Researcher: The target is a nuclear transport factor 2 family protein from Streptococcus, possibly just one domain of it, and the binder is a 76-residue minibinder.

Target sequence: MKTKLGMMPFWVALLLMGCGSQQEQTGQIEKAQQIRTEHSQSDKKEETVLTQADKDSMIAIFEQMRQAMIDKDMATLDAILPDDYVAVHITGRTQTKAEWLADIENGEMNYYDFLDTEYSFSQEGDRVLMQVKQRIHAKIYGSEGTWSVPGDRYFQKRDGKWQIIG

Starting binder: DDEDEEKIEDLLSLFKIFFRDFLKAKKEGDGKGMKRIMQNAIKFFEENYADEDGDEEIKRLFRLFLNLLRFLANKQ

The two are predicted to dock like this:
């Protein structure tokens, strides 16, 4: 069987990571696209060269998030995710943090495994984009499968610690 | 062969996810949401299931699914 084309479609990743512009006014659209629009408005910190320790820290946080999704560990998810986190689904549908966590807890969204994960990093001003190629084994609203779904995340270092910001 | 069956099962499972969100957008009268869902389905299919020697059955199933969504989008 031929290998997958090896395309990590940039366009899909943007849609999954908050390219979902809504008819909502600037506030909601800007939060869904926080990293891109706020990039020019946040106080710009000097760019630094990412060390392997920086990358390892961001990977560890993301893998903690994925394990908490599998385990339905709501306390860990709540601690890792910012209060204004927006989950953007492959369909383009968005959920607030509270809505998404409720669907994990009530069994509407079940995550069983994350497979074939590859990470890459790019510095974007005072934020880092961690691009994630992965396959997800999940049962979402009763439909179970294993699919290639990018897991891209933006990080920012605050007070010496890396944090997911979107 | 067995890979093709697994791909078809995964595709049909994804159709259910897209269909659920599509029907919700339709019930809410969200015409822009319906169009976005169809666009995202096309992009996801192209990125995950389309290749130069892809299964014609898989492509046919996806076209049928899109036609269903377009039909429902135009139905009053």
């Amino acid at each position: 069987m031929k290998t997958k084309l090896g395309m990590m479609p940039f366009w899909v990743a943007l849609l999954l990571m908050g390219c979902g512009s809504q008819q909502e006014q600037t506030g909601q659209i800007e939060k869904a696209q926080q990293i891109r629009t706020e990039h020019s408005q946040s106080d710009k910190k000097e760019e630094t060269v990412l060390t392997q320790a920086d990358k390892d820290s961001m990977i560890a946080i993301f893998e903690q998030m994925r394990q908490a999704m599998i385990d339905k560990d709501m306390a860990t998810l709540d601690a890792i995710l910012p209060d204004d986190y927006v989950a953007v689904h492959i369909t383009g549908r968005t959920q607030t943090k509270a809505e998404w966590l409720a669907d994990i807890e009530n069994g509407e969204m079940n995550y069983y495994d994350f497979l074939d994960t590859e990470y890459s990093f790019s510095q974007e001003g005072d934020r880092v984009l961690m691009q994630v190629k992965q396959r997800i084994h999940a049962k979402i609203y009763g439909s179970e499968g294993t699919w290639s779904v990018p897991g891209d995340r933006y990080f920012q270092k605050r007070d010496g610690k890396w944090q997911i910001i979107g | 062969d067995d890979e093709d069956e697994e791909k078809i099962e995964d595709l049909l499972s994804l159709f259910k996810i897209f269909f659920r969100d599509f029907l919700k957008a339709k019930k809410e009268g969200d015409g822009k949401g319906m169009k976005r869902i169809m666009q995202n389905a096309i992009k996801f299919f192209e990125e995950n299931y389309a290749d130069e020697d892809g299964d014609e059955e898989i492509k046919r199933l996806f076209r049928l699914f899109l036609n269903l969504l377009r039909f429902l989008a135009n139905k009053q």

Where do they meet?

Modeller: The binder's first helix lies against the target's Ile140 to Trp147 stretch and reaches its Ile90, Thr91 and Arg93. The second helix meets the target's Ile90, Thr91 and Ser148. Every structure and outcome here is a computer prediction, not a measurement.

Researcher: Each mutant is compared with the parent, the best binder so far. How does Phe18 to His alter recognition of the target?

Modeller: Predicted recognition worsens. On the first helix, Phe18 packs against the target's Ile90 and Thr91, while His reaches only Thr91. The smaller, more polar ring probably covers that patch less well. The parent stays.

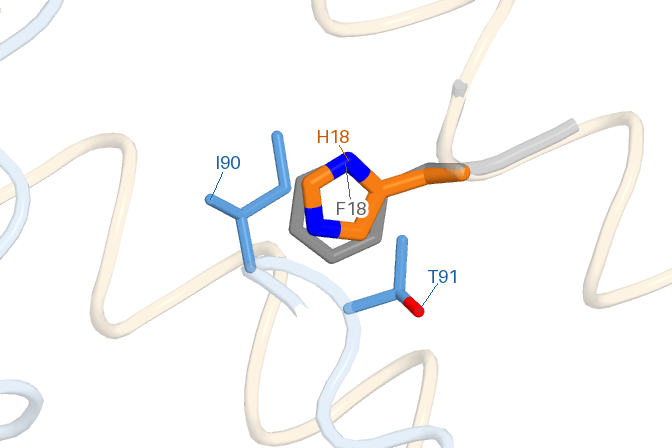
Phe18 to His beside the target's Ile90 and Thr91, with the old side chain gray, the new one orange and target residues blue. These views use one predicted model apiece and draw its polar contacts as dashes; the text goes by what most predictions agree on, which may be fewer bonds.

Researcher: Summarise the consequence of Lys16 to Glu with Arg20 to Phe.

Modeller: Greatly reduced binding is predicted, so both are dropped. Lys16 only grazes the target's Ser143; in a shifted pose, Glu hydrogen-bonds to it and meets Pro9 and Trp11. Phe20 escapes the like-charge pairing with the target's Arg93 but abandons Tyr141, and the binder's Ser13 loses its bond to the target's Glu144 backbone. Neither swap can be blamed alone.

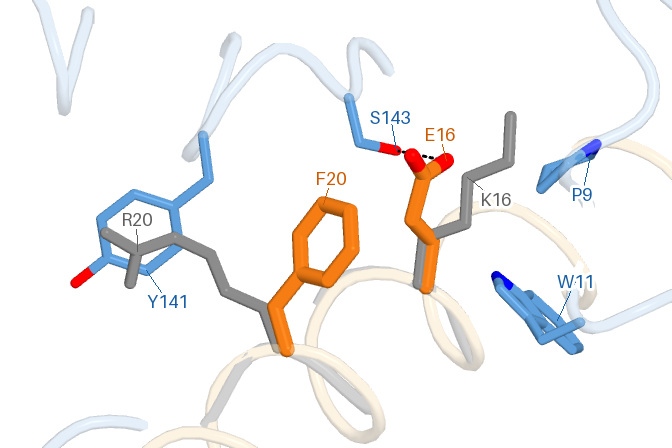
Lys16 to Glu and Arg20 to Phe, old binder overlaid on the new pose, with the target's Pro9, Trp11, Tyr141 and Ser143.

Researcher: Would Leu14 to Phe with Ile37 to Val raise or lower binding?

Modeller: Raise it, the prediction says, and this mutant becomes the parent. Phe14 has less contact with the target's Trp147 than Leu did, and Val37, on the second helix, brushes the target's Thr91 just as Ile did. But the pose shifts and the binder's Phe44 gains packing on Trp147, so the benefit may be indirect.

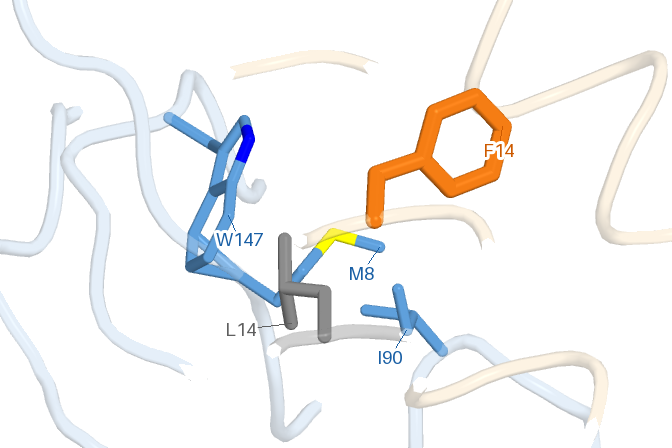
Leu14 to Phe with the target's Met8, Ile90 and Trp147.

Researcher: Is Glu3 to Lys with Phe44 to Pro an improvement or a liability?

Modeller: A predicted liability, so the parent stands. Position 3 has no lasting target contact either way. Phe44 spans the target's Ile90 and Trp147, whereas Pro meets Ile90 and Thr91 in a different pose. Proline lacks the aromatic surface and tends to disrupt helices, making it the likelier culprit.

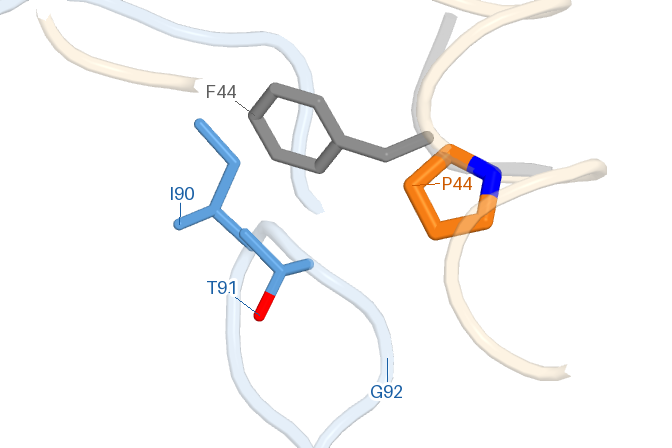
Phe44 to Pro, old binder overlaid on the new pose, with the target's Ile90, Thr91 and Gly92.

Researcher: Tell me what Glu6 to Gln does to affinity.

Modeller: It leaves predicted affinity about unchanged. The pose shifts, but neither side chain keeps hold of the target, so this charge seems to matter little. Glu6 stays.

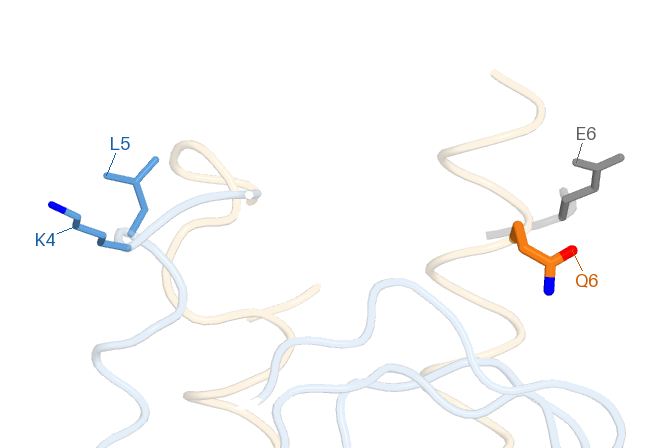
Glu6 to Gln with the target's Lys4 and Leu5.

Researcher: With Phe18 to Ile and Asp21 to Asn, is binding tightened or loosened?

Modeller: Greatly loosened in the prediction, and neither is kept. In the parent, Phe18 covers the target's Ile90 and Thr91, while Asp21 hydrogen-bonds to Thr91 and forms a salt bridge with Arg93. The swaps remove both ring and charge, but the mutant's placement is too uncertain to describe new contacts.

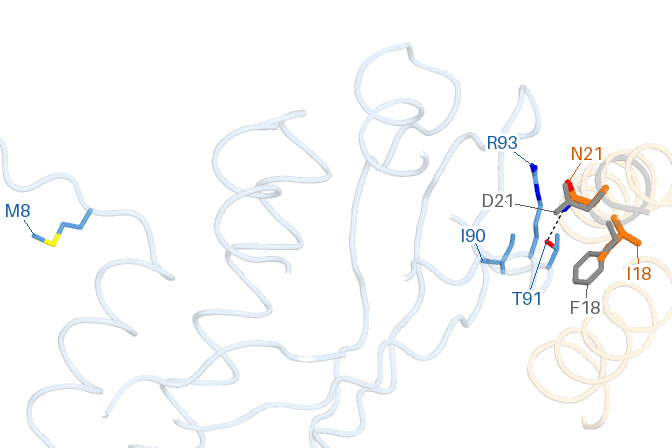
Phe18 to Ile and Asp21 to Asn with the target's Met8, Ile90, Thr91 and Arg93.

Researcher: How do Lys16 to Arg and Arg20 to His alter recognition?

Modeller: Modelled recognition improves, giving a new parent. Arg16 hydrogen-bonds to the target's Ser143, which Lys hardly reached. His20 keeps the packing on the target's Tyr141 and plausibly relieves repulsion from Arg93. As the pose adjusts, the binder's Ile17 and Asp21 also engage Tyr141, and its Asp10 backbone bonds to the target's Trp147. The credit belongs to the pair.

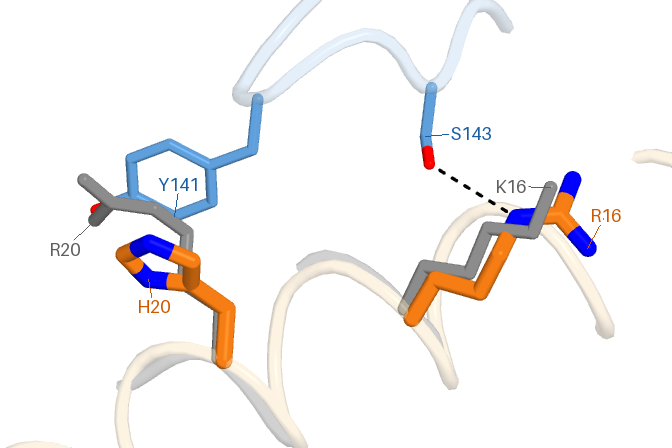
Lys16 to Arg and Arg20 to His, old binder overlaid on the new pose, with the target's Tyr141 and Ser143.

Researcher: Sum up the effect of Asp10 to Tyr.

Modeller: Reduced binding is expected, so Asp10 stays. Tyr packs on the target's Trp147 in place of that backbone bond. The shifted binder gains contact with the target's Ser143, but its Phe44 leaves Trp147, and its Ser13 and Asn40 lose bonds to the target's backbone. The bulky ring may displace more than it adds.

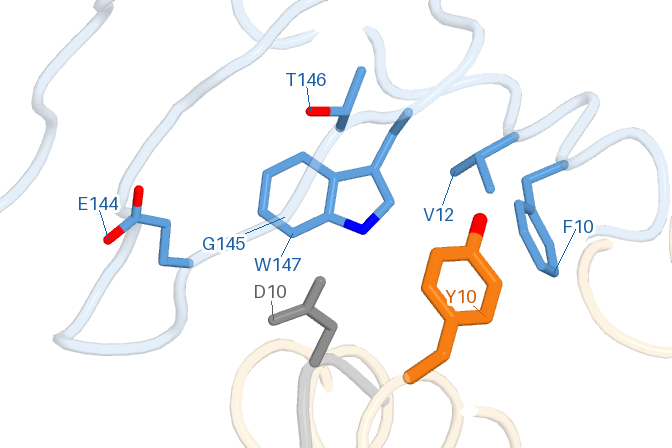
Asp10 to Tyr with the target's Phe10, Val12 and Glu144 to Trp147.

Researcher: Would Arg16 to Leu with Phe18 to Lys raise or lower binding?

Modeller: Lower it sharply, by prediction, so the parent is retained. Leu cannot hydrogen-bond to the target's Ser143 as Arg does. Lys18 bonds to the target's Ile90 backbone instead of packing on that residue, and the binder's Asn40 loses its bonds to the Ile90 and Thr91 backbone. A charge probably suits this patch poorly, though either swap could contribute.

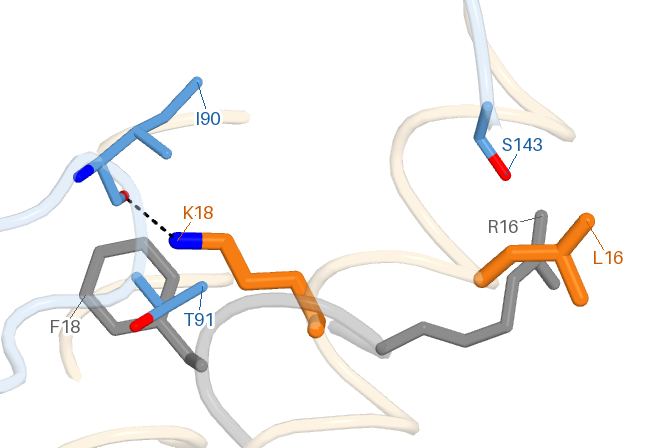
Arg16 to Leu and Phe18 to Lys with the target's Ile90, Thr91 and Ser143.

Researcher: Does Ile17 to Leu with Phe18 to Trp help, or is it a liability?

Modeller: It's a large predicted liability, and both are discarded. Ile17 nestles among the target's Ile140, Tyr141, Ser143 and Trp147; Leu keeps only Ile140 and Trp147. Trp18 loses the target's Ile90. The binder's Ser13 trades its hydrogen-bond partner, and its Asp10 and Asp21 lose bonds. Both swaps are hydrophobic, which suggests that shape matters here.

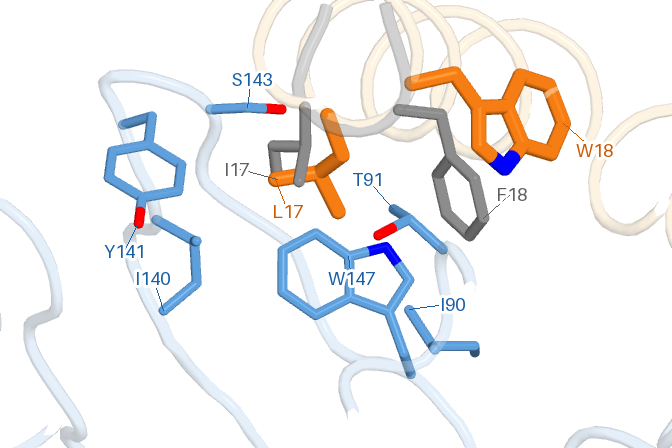
Ile17 to Leu and Phe18 to Trp with the target's Ile90, Thr91, Ile140, Tyr141, Ser143 and Trp147.

Researcher: What do Asp10 to Met and Asn48 to Tyr do to affinity?

Modeller: They lower computed affinity and aren't carried forward. Met10, like Tyr before it, replaces the backbone bond to the target's Trp147 with packing, and the binder's Phe44 again leaves that ring. On the second helix, Asn48 touches Trp147 and bonds to the target's Ser148 backbone; Tyr gives up both for the target's Met8. The new hydrophobic contacts apparently don't repay the losses.

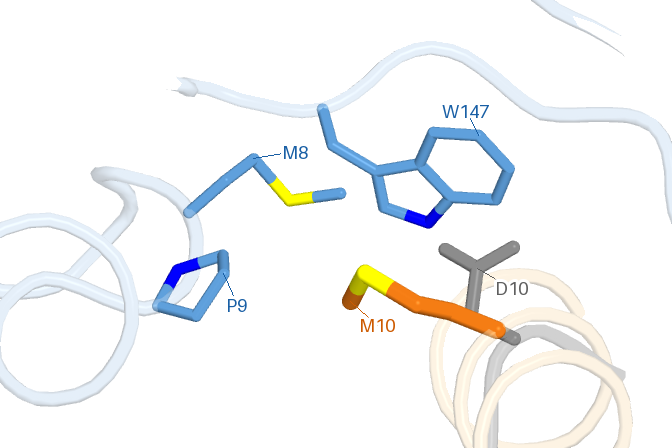
Asp10 to Met, old binder overlaid on the new pose, with the target's Met8, Pro9 and Trp147.

Researcher: With Ser13 to Ala, is binding tightened or loosened?

Modeller: Tightened, as modelled, and this is now the parent. Ala gives up the hydrogen bond to the target's Glu144 backbone, keeps Ser143 and adds packing on Trp147. A small, helix-favoring methyl group seems worth more here than that bond.

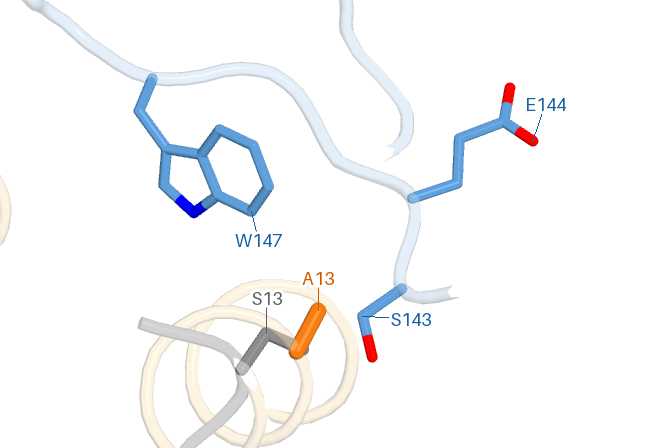
Ser13 to Ala with the target's Ser143, Glu144 and Trp147.

Researcher: How do Lys24 to Ile and Asn74 to Ala alter recognition?

Modeller: Predicted recognition is essentially unchanged, so the parent remains. Ile24 packs on the target's Arg93 as Lys does, without the like charge, and position 74 on the third helix makes no steady contact. The contacts don't explain why removing that charge brings no gain.

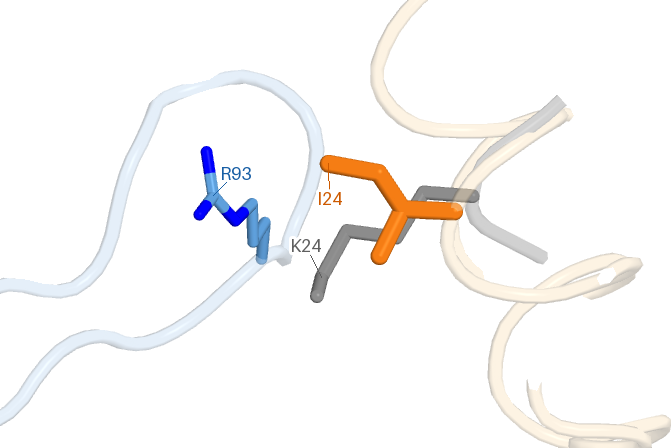
Lys24 to Ile with the target's Arg93.

Researcher: Summarise the consequence of Lys43 to Tyr.

Modeller: Roughly unaltered binding is predicted, and Lys43 stays. This second-helix position exchanges packing on the target's Trp11 for its Phe10, seemingly an even trade between aromatic neighbors.

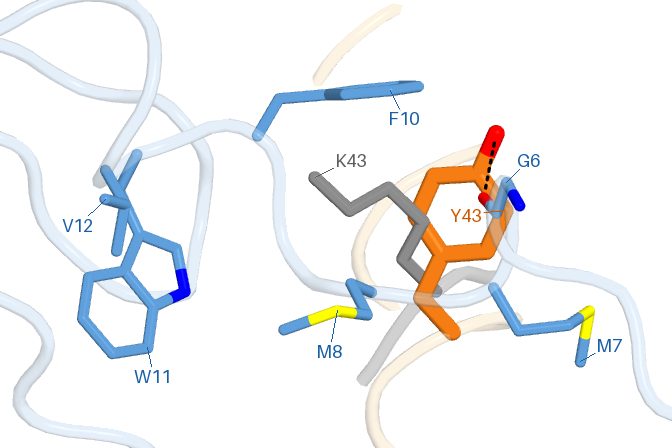
Lys43 to Tyr with the target's Gly6, Met7, Met8, Phe10, Trp11 and Val12.

Researcher: Would Phe14 to Ile with Ile17 to Met raise or lower binding?

Modeller: Lower it, according to the prediction, so neither is kept. Ile14 packs on the target's Trp147 more than Phe does, but the binder's Phe44 and Asn48 lose that ring, and Asn48 its bond to the target's Ser148. Met17 loses the target's Ser143. Position 14 may serve best by leaving Trp147 to the second helix, though no mutant isolates this.

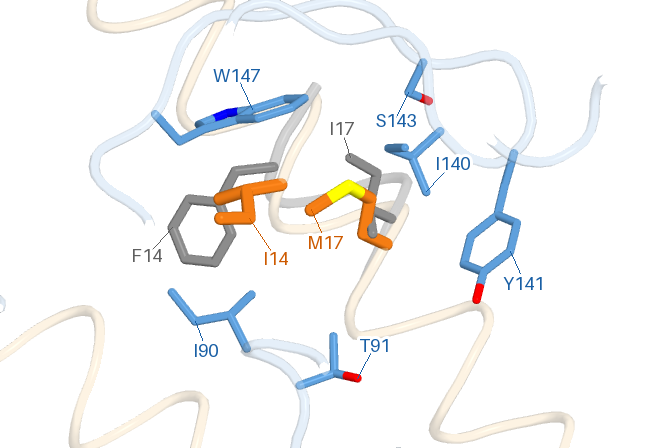
Phe14 to Ile and Ile17 to Met with the target's Ile90, Thr91, Ile140, Tyr141, Ser143 and Trp147.

Researcher: Which design is best overall?

Modeller: The one carrying Ser13 to Ala, Leu14 to Phe, Lys16 to Arg, Arg20 to His and Ile37 to Val. It is predicted to bind far better than the start, with a confidently modelled interface.

Final binder: DDEDEEKIEDLLAFFRIFFHDFLKAKKEGDGKGMKRVMQNAIKFFEENYADEDGDEEIKRLFRLFLNLLRFLANKQ

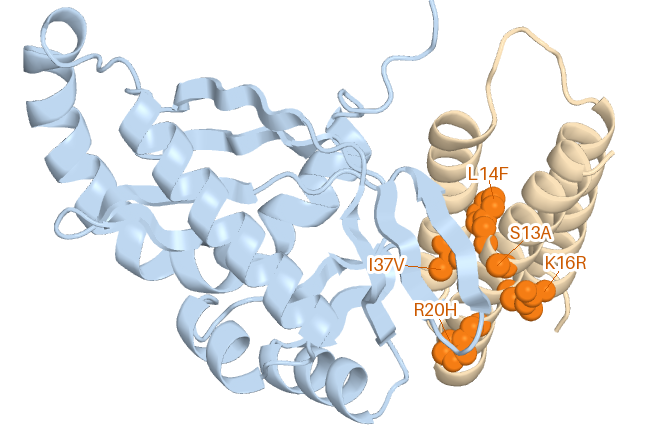
The whole final complex, target pale blue and binder pale orange, with side chains that differ from the start as orange spheres.

Researcher: What does this target want from a binder?

Modeller: The predictions favor a closely fitted hydrophobic center: Phe18 on the target's Ile90 and Thr91, branched Ile17 between its Ile140 and Trp147, small Ala13 against Trp147, and aromatic Phe44 spanning Ile90 and Trp147. Phe14 and Val37 are favored as a pair, as are Arg16, bonding to the target's Ser143, and His20, resting on its Tyr141. Polar anchors complete the interface: acidic Asp21 by the target's Thr91, Arg93 and Tyr141, Asn40 and Asn48 bonding to its backbone, and Asp10 by its Trp147.

They disfavor replacing Phe18 and putting large hydrophobic side chains at position 10. Proline at 44 and Leu or Met at 17 also look best avoided, though each came with another swap. Binder positions 6, 24, 43 and 74 appear tolerant of the changes tried.